Minibinder edits against a DUF600 family protein from Maribacter

Target sequence: MIPENIKDLIAKLKEKTKNNNAKWQTSSGENEFQIKLDAGKIVIDSFHNEYDNEWYVSFGIYNKEGNEVIRNTVEQSDISGDYELLLDFHETVQNSYLKTDETINKMIFEINGKDEVGEIDSPLPF

Starting binder: GEHTIRVDVEGDDASIYIYVDDDIKTVVVTLPNNTRVIVTVYPNRNYADVMVRSDDGSLYIRRVYVEKGKTLEVEVKDGIVEIKVE

Co-folded model of the target and the binder:
Amino acid sequence: MIPENIKDLIAKLKEKTKNNNAKWQTSSGENEFQIKLDAGKIVIDSFHNEYDNEWYVSFGIYNKEGNEVIRNTVEQSDISGDYELLLDFHETVQNSYLKTDETINKMIFEINGKDEVGEIDSPLPF
Amino acid sequence: GEHTIRVDVEGDDASIYIYVDDDIKTVVVTLPNNTRVIVTVYPNRNYADVMVRSDDGSLYIRRVYVEKGKTLEVEVKDGIVEIKVE
């Protein structure tokens, strides 16, 4: 069960992220994102474990010294709602990092402004 | 030959050392208290998954990002899991 102060931290950071006021970076993993704050670092990851065929979301906090002070990892089959909370957070971070909304809006603008859209990516046989 | 996996078990405590080379490795250790420690290293994906399932059904799982040429150390002592990459 994720503690209430951590849920509050997630909610506040999620709001900053939705408003493009959080500077997330990828870390060592393809789905692992980190953000550095003055007090330390927050890490959020989403991954599939092939051994048990289960999905996990992992949330970590490190202090300034680099020590892990918090780690919550929740499996998809968990019934408490914690998986959904962390997954929603991870998706918010990922969409912000990838500029998903900006990209979609630019595509909508292009489609609305053209009679025909799409390009054929056909390499020439030379 | 060269040993890329070392497992030390003392009572209900375990230390697992894996040198990350090109091969996928899975190490499974069952301790006397029925704690299971499962470590799978995916060298070409630059990570390992560490799982510890206790007899009471609790699960510790963590993806650890580790490059080839490093040694992954997983220590389970008094029910506490510590992971180092050296």
């Amino acid at each position: 069960m994720i503690p209430e102060n951590i849920k509050d931290l997630i909610a506040k950071l999620k709001e900053k992220t939705k408003n493009n006021n959080a500077k997330w970076q990828t870390s060592s993993g393809e789905n692992e994102f980190q953000i550095k704050l003055d007090a330390g670092k927050i890490v959020i990851d989403s991954f599939h474990n092939e051994y048990d065929n289960e999905w996990y979301v992992s949330f970590g906090i490190y202090n300034k010294e680099g020590n892990e002070v918090i780690r919550n990892t929740v499996e998809q089959s968990d019934i408490s709602g914690d998986y959904e909370l962390l997954l929603d957070f991870h998706e918010t971070v990922q969409n912000s990092y990838l500029k998903t909304d900006e990209t979609i809006n630019k595509m909508i603008f292009e489609i609305n402004g053209k009679d025909e859209v799409g390009e054929i990516d056909s390499p020439l046989p030379f | 030959g060269e040993h890329t996996i070392r497992v030390d078990v003392e009572g209900d405590d375990a230390s697992i050392y894996i040198y990350v080379d090109d091969d996928i490795k899975t190490v499974v250790v069952t301790l006397p208290n029925n704690t299971r420690v499962i470590v799978t290293v995916y060298p070409n994906r630059n990570y390992a998954d560490v799982m510890v399932r206790s007899d009471d059904g609790s699960l510790y799982i963590r993806r650890v990002y580790v490059e080839k040429g490093k040694t992954l150390e997983v220590e389970v002592k008094d029910g506490i899991v510590e992971i180092k990459v050296e």

None of these binders was made or assayed, so every structure and every effect on binding is a prediction.

Trial 1. With the starting binder as the template, an edit of M to L at position 51 was predicted to weaken binding. On the binder's fifth strand, M51 had rested against target loop residues Y51 and D52, whereas L51 kept only D52. The shorter, branched side chain probably could not reach the tyrosine ring.

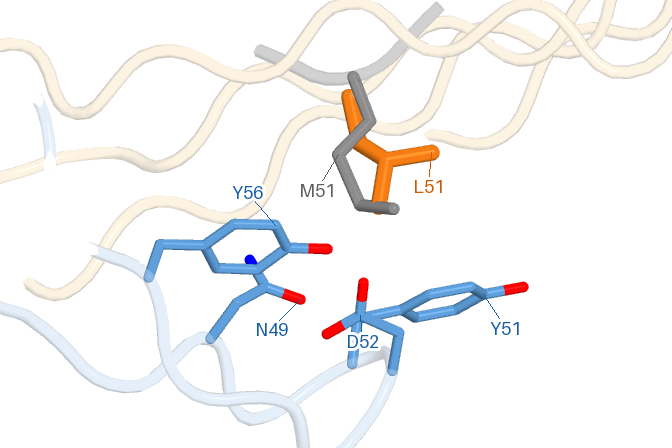
M to L at binder position 51 beside target N49, Y51, D52 and Y56, with the old side chain in gray, the new one in orange and target residues in blue. The close-ups each come from a single predicted structure, whose polar contacts are dashed; the text counts only contacts that most of the models share.

Trial 2. Two edits, I to M at position 38 and R to S at position 63, were computed to be strongly unfavorable. Binder I38 had lain against target Y51, while binder R63 had leaned on target F47 and hydrogen-bonded to the backbone of H48. The variant had no reliable pose. Serine is too short to do what the arginine did, but either edit could have been responsible.

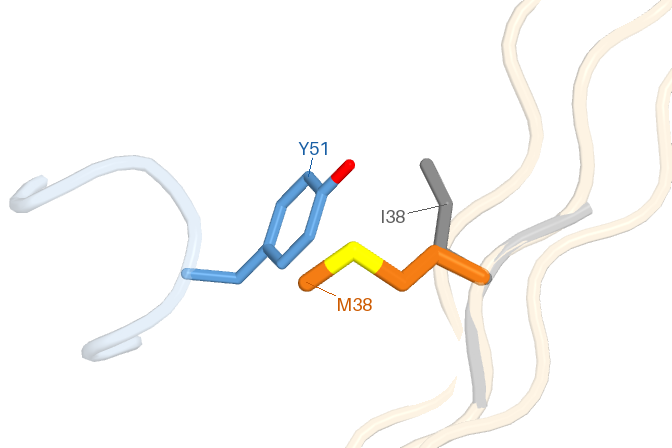
I to M at position 38 near target Y51, with the variant overlaid on the earlier design's pose.

Trial 3. Combining M to L at position 51 with Y to H at position 65 was predicted to weaken binding. Binder L51 only grazed target N49, D52 and Y56. On the sixth strand, binder Y65 had covered target S28, G29 and E32 and hydrogen-bonded to D45; the smaller H65 held only S28, through packing and a backbone hydrogen bond. The leucine edit had been unfavorable alone, so the histidine's effect remained unclear.

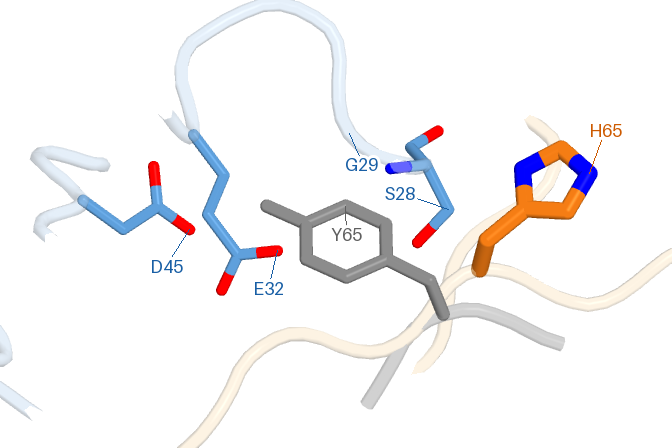
Y to H at position 65 with target S28, G29, E32 and D45.

Trial 4. Y to F at position 42, together with M to F at position 51, was predicted to weaken binding sharply. Binder Y42 had only brushed target E50, and binder M51 had lain against target Y51 and D52. No dependable arrangement emerged for the variant. A rigid ring may have fitted poorly where methionine could bend, though the lost hydroxyl at position 42 was not tested separately.

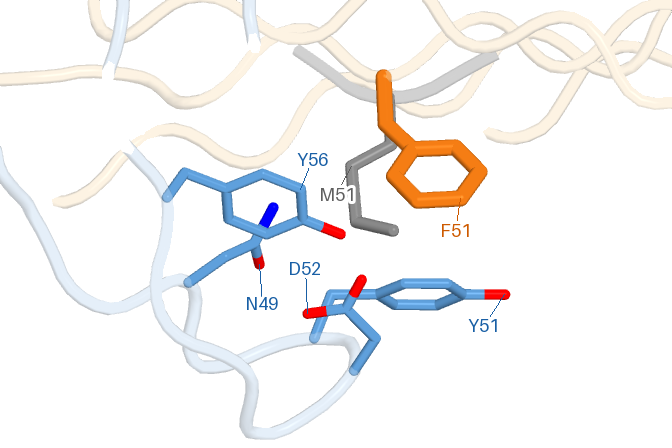
M to F at position 51 with target N49, Y51, D52 and Y56.

Trial 5. The edit R to S at position 62 was computed to be unfavorable. Binder R62 had made a hydrogen bond to target Y62 and a salt bridge with E68, despite sitting near the positive R71. Serine merely skimmed R71. Binder Y60 picked up target E68 and R71, while binder M51 lost target Y51. These losses apparently outweighed any relief from charge repulsion.

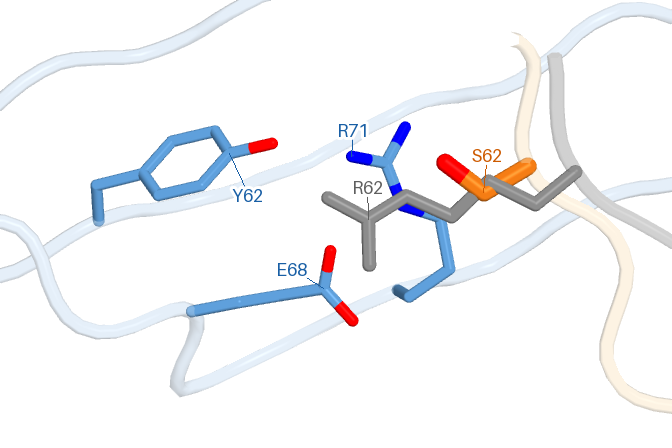
R to S at position 62 with target Y62, E68 and R71.

Trial 6. A large predicted weakening followed R to H at position 62 and R to K at position 63. The binder's arginines had engaged target Y62 and E68 on one side of the sixth strand, and F47 and H48 on the other. The variant could not be placed with confidence. Histidine is shorter and mostly neutral, and lysine lacks arginine's flat, hydrogen-bonding tip, so either might have mattered.

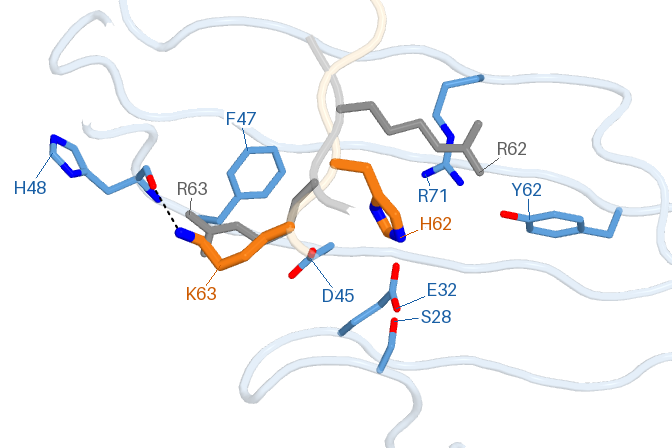
R to H at position 62 and R to K at position 63 with target S28, E32, D45, F47, H48, Y62 and R71.

Trial 7. Pairing I to L at position 61 with R to M at position 63 was computed to be highly unfavorable. Binder I61 had nestled among target F47, N49, Y56 and T73, and the variant's pose was uncertain. Methionine could in principle cover target F47 as binder R63 had, but could not donate a side-chain hydrogen bond to H48. The leucine's share was unknown.

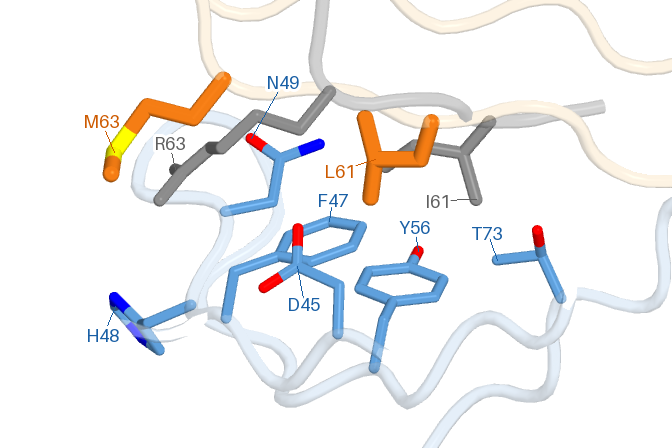
I to L at position 61 and R to M at position 63 with target D45, F47, H48, N49, Y56 and T73.

Trial 8. Binding was predicted to weaken with Y to D at position 65. The aspartate touched target S28 and hydrogen-bonded to the G29 backbone, but gave up the tyrosine's contacts with E32 and D45. Binder Y42 and R62 gained packing against target E50 and R71, respectively. A negative charge near two acidic target residues was a plausible cause of the decline.

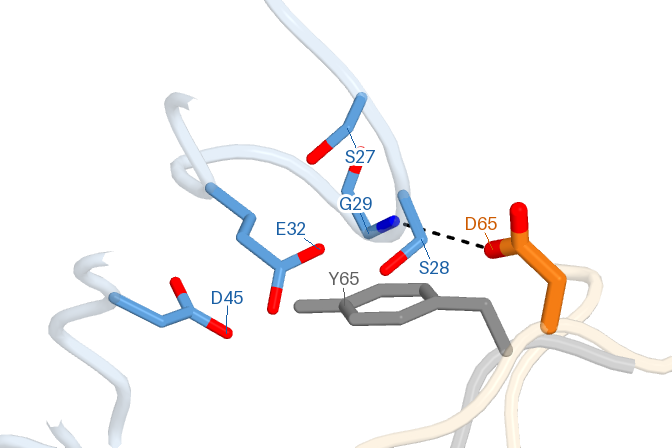
Y to D at position 65 with target S27, S28, G29, E32 and D45.

Trial 9. R to K at position 45 and D to E at position 49 were together predicted to weaken binding greatly. Binder loop residue R45 had formed a salt bridge with target E50, and binder D49 had lightly touched target F47, H48 and N49. Both charges were preserved, yet no trustworthy pose remained, suggesting that length or shape mattered at one or both positions.

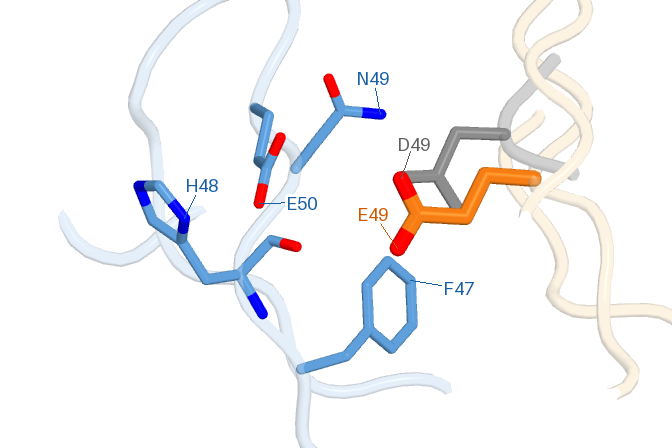
D to E at position 49 with target F47, H48, N49 and E50.

Trial 10. The pair M to N at position 51 and R to G at position 63 was computed to be very unfavorable. The edits put a short polar group where methionine had met target Y51 and D52, and removed the side chain that had held target F47 and H48. The binder's placement became uncertain, as with each earlier replacement of its R63, though all involved a second edit.

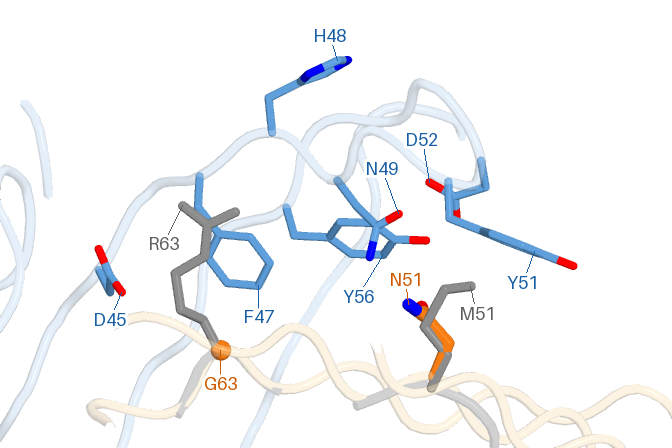
M to N at position 51 and R to G at position 63 with target D45, F47, H48, N49, Y51, D52 and Y56, the variant overlaid on the earlier design's pose.

Trial 11. On its own, I to T at position 38 was predicted to weaken binding. Both residues, on the binder's fourth strand, packed against target Y51. The contacts therefore did not explain the result, although threonine's hydroxyl may have suited the aromatic ring less than a hydrocarbon did.

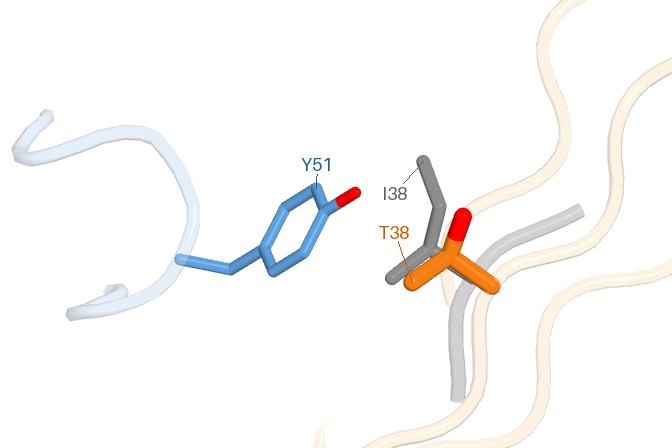
I to T at position 38 beside target Y51.

Trial 12. T to V at position 26 with M to L at position 51 was predicted to strengthen binding. On the binder's third strand, T26 had made no lasting target contact, whereas V26 packed against target Y51. Binder L51 only grazed target D52 and Y56. Binder Y19 also reached target Y51, and binder I24 and the like-charged D23 approached target E50. Binder I61 lost target N49, and binder R62 lost its hydrogen bond to target Y62.

This variant differed from trial 1 only by the valine, which therefore accounted for the turnaround. Swapping a hydroxyl for a methyl probably gave the target's tyrosine a better nonpolar seat. Both edits entered the template.

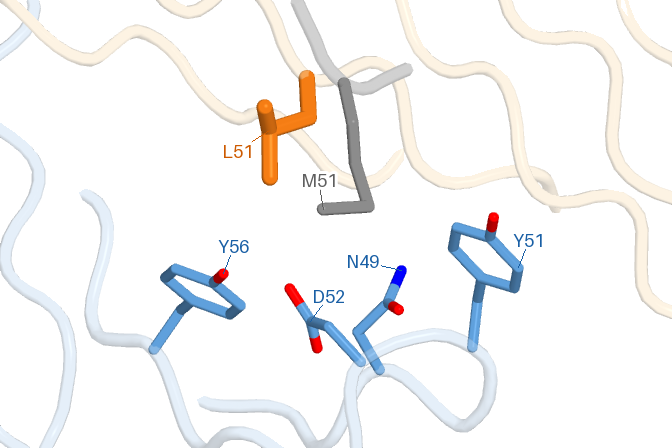
M to L at position 51 with target N49, Y51, D52 and Y56.

Trial 13. Applied to the new template, Y to H at position 65 was computed to be favorable. Histidine kept the packing against target S28 but dropped G29, E32 and the hydrogen bond to D45. Those contacts were evidently dispensable, and their loss did not explain the gain. Unlike trial 3, this binder also carried V26. H65 was carried forward.

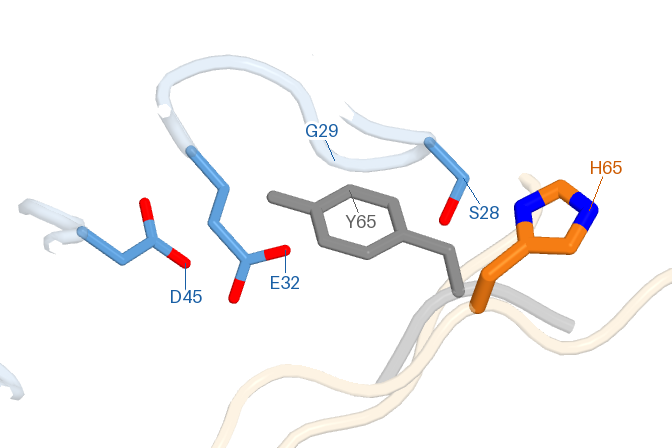
Y to H at position 65 with target S28, G29, E32 and D45.

Trial 14. Making V to S at position 26 and Y to L at position 60 was predicted to weaken binding severely. Binder V26 had supported target Y51, while binder Y60 had hydrogen-bonded to target E68 and lain against E68 and R71. The variant had no clear pose. Serine offers little nonpolar surface and leucine has no hydroxyl, so both sites may have suffered.

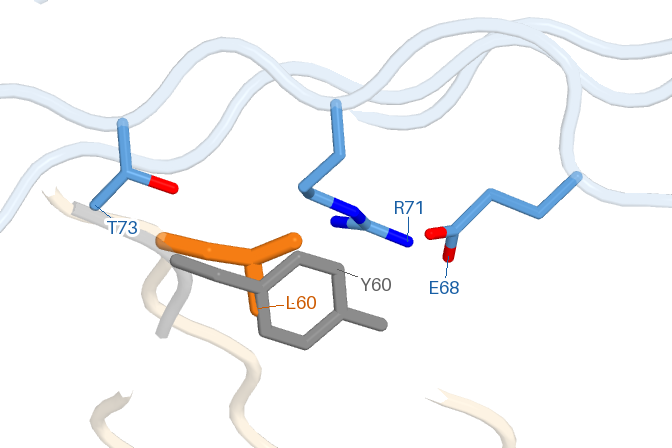
Y to L at position 60 with target E68, R71 and T73, the variant overlaid on the earlier design's pose.

Trial 15. The edit A to V at position 14 was computed to be unfavorable. Neither residue, on the binder's second strand, made a persistent contact with the target, so the interface offered no explanation.

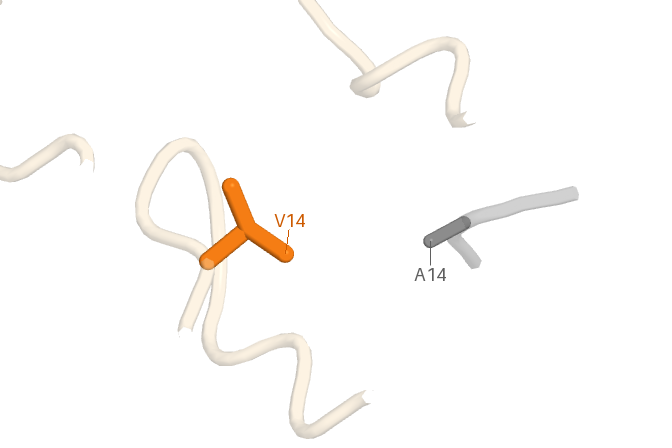
A to V at position 14, with the old binder overlaid on the new pose and no target residue near enough to draw.

Trial 16. Y to M at position 17 plus V to F at position 28 was predicted to weaken binding substantially. Binder Y17 had brushed target Y51, and M17 made no stable contact. Binder V28 had packed against that same tyrosine, but F28 hardly met it. Binder Y19, D23 and I24 withdrew from target Y51 and E50, while binder I61 regained target N49. The bulky ring may have displaced the target loop, though the edits were not separated.

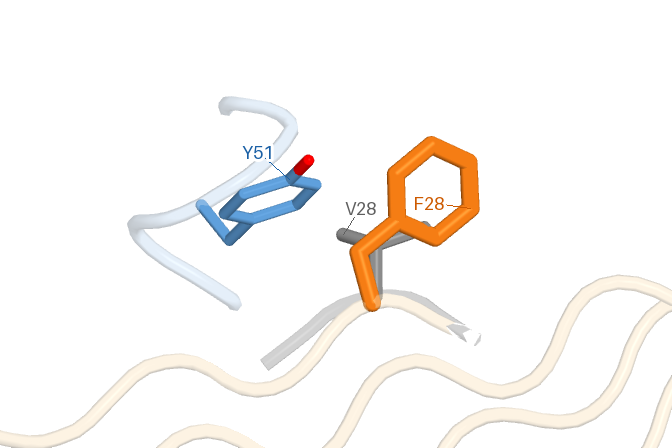
V to F at position 28 beside target Y51.

Trial 17. R to H at position 53 and R to K at position 62 were computed to be strongly unfavorable together. Binder R53 had formed a salt bridge with target E75, which H53 lost. Binder K62 stayed against target R71, as the arginine had, and added a hydrogen bond to target Y62 and a salt bridge with E68. Binder Y19, D23 and I24 again withdrew, and binder I61 regained target N49. Losing E75 was a plausible but unproven cause.

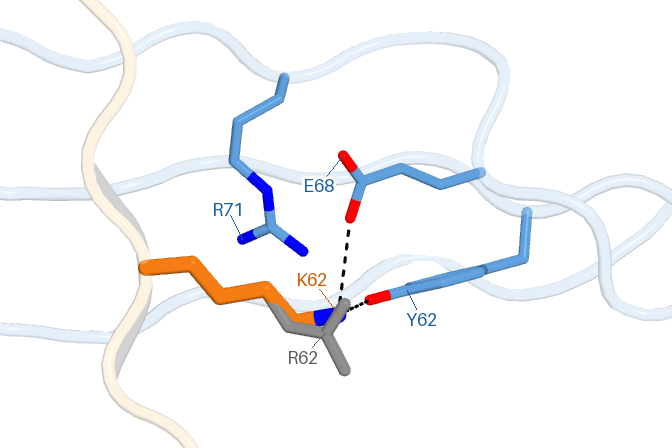
R to K at position 62 with target Y62, E68 and R71.

Trial 18. I to V at position 38 together with I to G at position 61 was predicted to strengthen binding. Binder V38 still packed against target Y51. Binder G61 gave up side-chain packing against target F47, Y56 and T73, but kept its backbone hydrogen bonds to S58 and T73. Binder L51 gained target N49, while binder Y19, D23 and I24 left the target loop. Less bulk may have let the two proteins' strands settle together, but neither edit could be credited alone. Both joined the template.

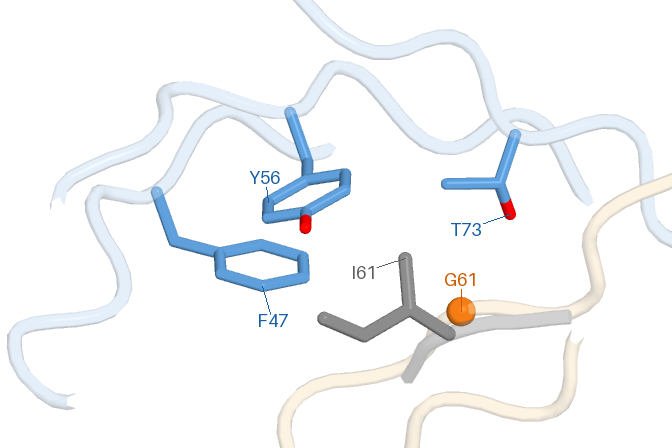
I to G at position 61 with target F47, Y56 and T73.

Trial 19. The edits V to T at position 26 and G to I at position 61 were predicted to weaken binding markedly. Binder T26 only skimmed target Y51, where valine had packed. Binder I61 filled the space among target F47, N49, Y56 and T73, and binder R62 regained its hydrogen bond to target Y62. However, binder D49 lost target F47, and binder L51 lost target N49 and Y56. The isoleucine may have held its neighbors away, though the threonine could also explain the decline.

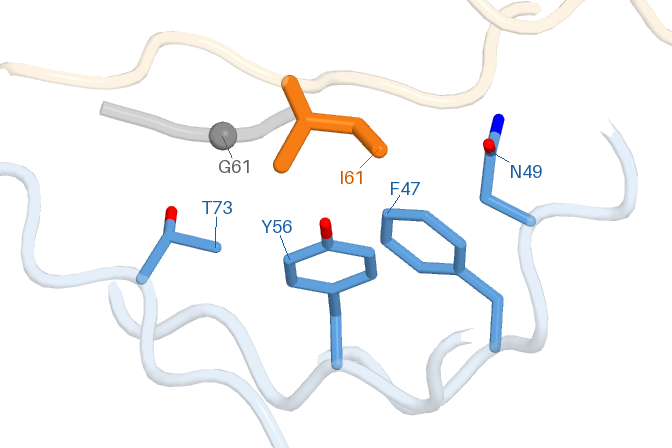
G to I at position 61 with target F47, N49, Y56 and T73.

The best design was the template from trial 18, carrying V26, V38, L51, G61 and H65. It had a confidently modelled interface and was predicted to bind far better than the starting binder.

Final binder: GEHTIRVDVEGDDASIYIYVDDDIKVVVVTLPNNTRVVVTVYPNRNYADVLVRSDDGSLYGRRVHVEKGKTLEVEVKDGIVEIKVE

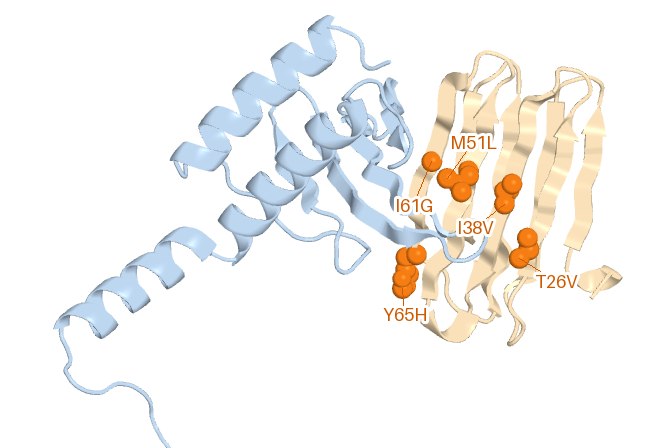
The whole final complex, with the target in pale blue, the binder in pale orange and side chains that differ from the start as orange spheres.

For this target, the predictions favored compact nonpolar side chains around target Y51, supplied by binder V26, V28 and V38, with position 26 the best supported. Binder T40 also touched that ring, and both T40 and D49 hydrogen-bonded to target N49. Binder L51 and L59 covered target Y56, although leucine at position 51 was favored only alongside V26.

Along the binder's sixth strand, the predictions favored backbone hydrogen bonds from position 61 to target S58 and T73, for which glycine sufficed. The best design kept Y60 against target E68 and R71, R62 against target R71, and R63 against target F47 and the H48 backbone, with the small ring of H65 on target S28. Binder R45 and R53 supplied positive partners for target E50 and E75.

Computed results argued against threonine at position 38, valine at 14, serine at 62 and aspartate at 65. Paired edits also cautioned, less conclusively, against polar residues at 26, phenylalanine at 28 or 51, and replacing binder R45, R53, Y60 or R63.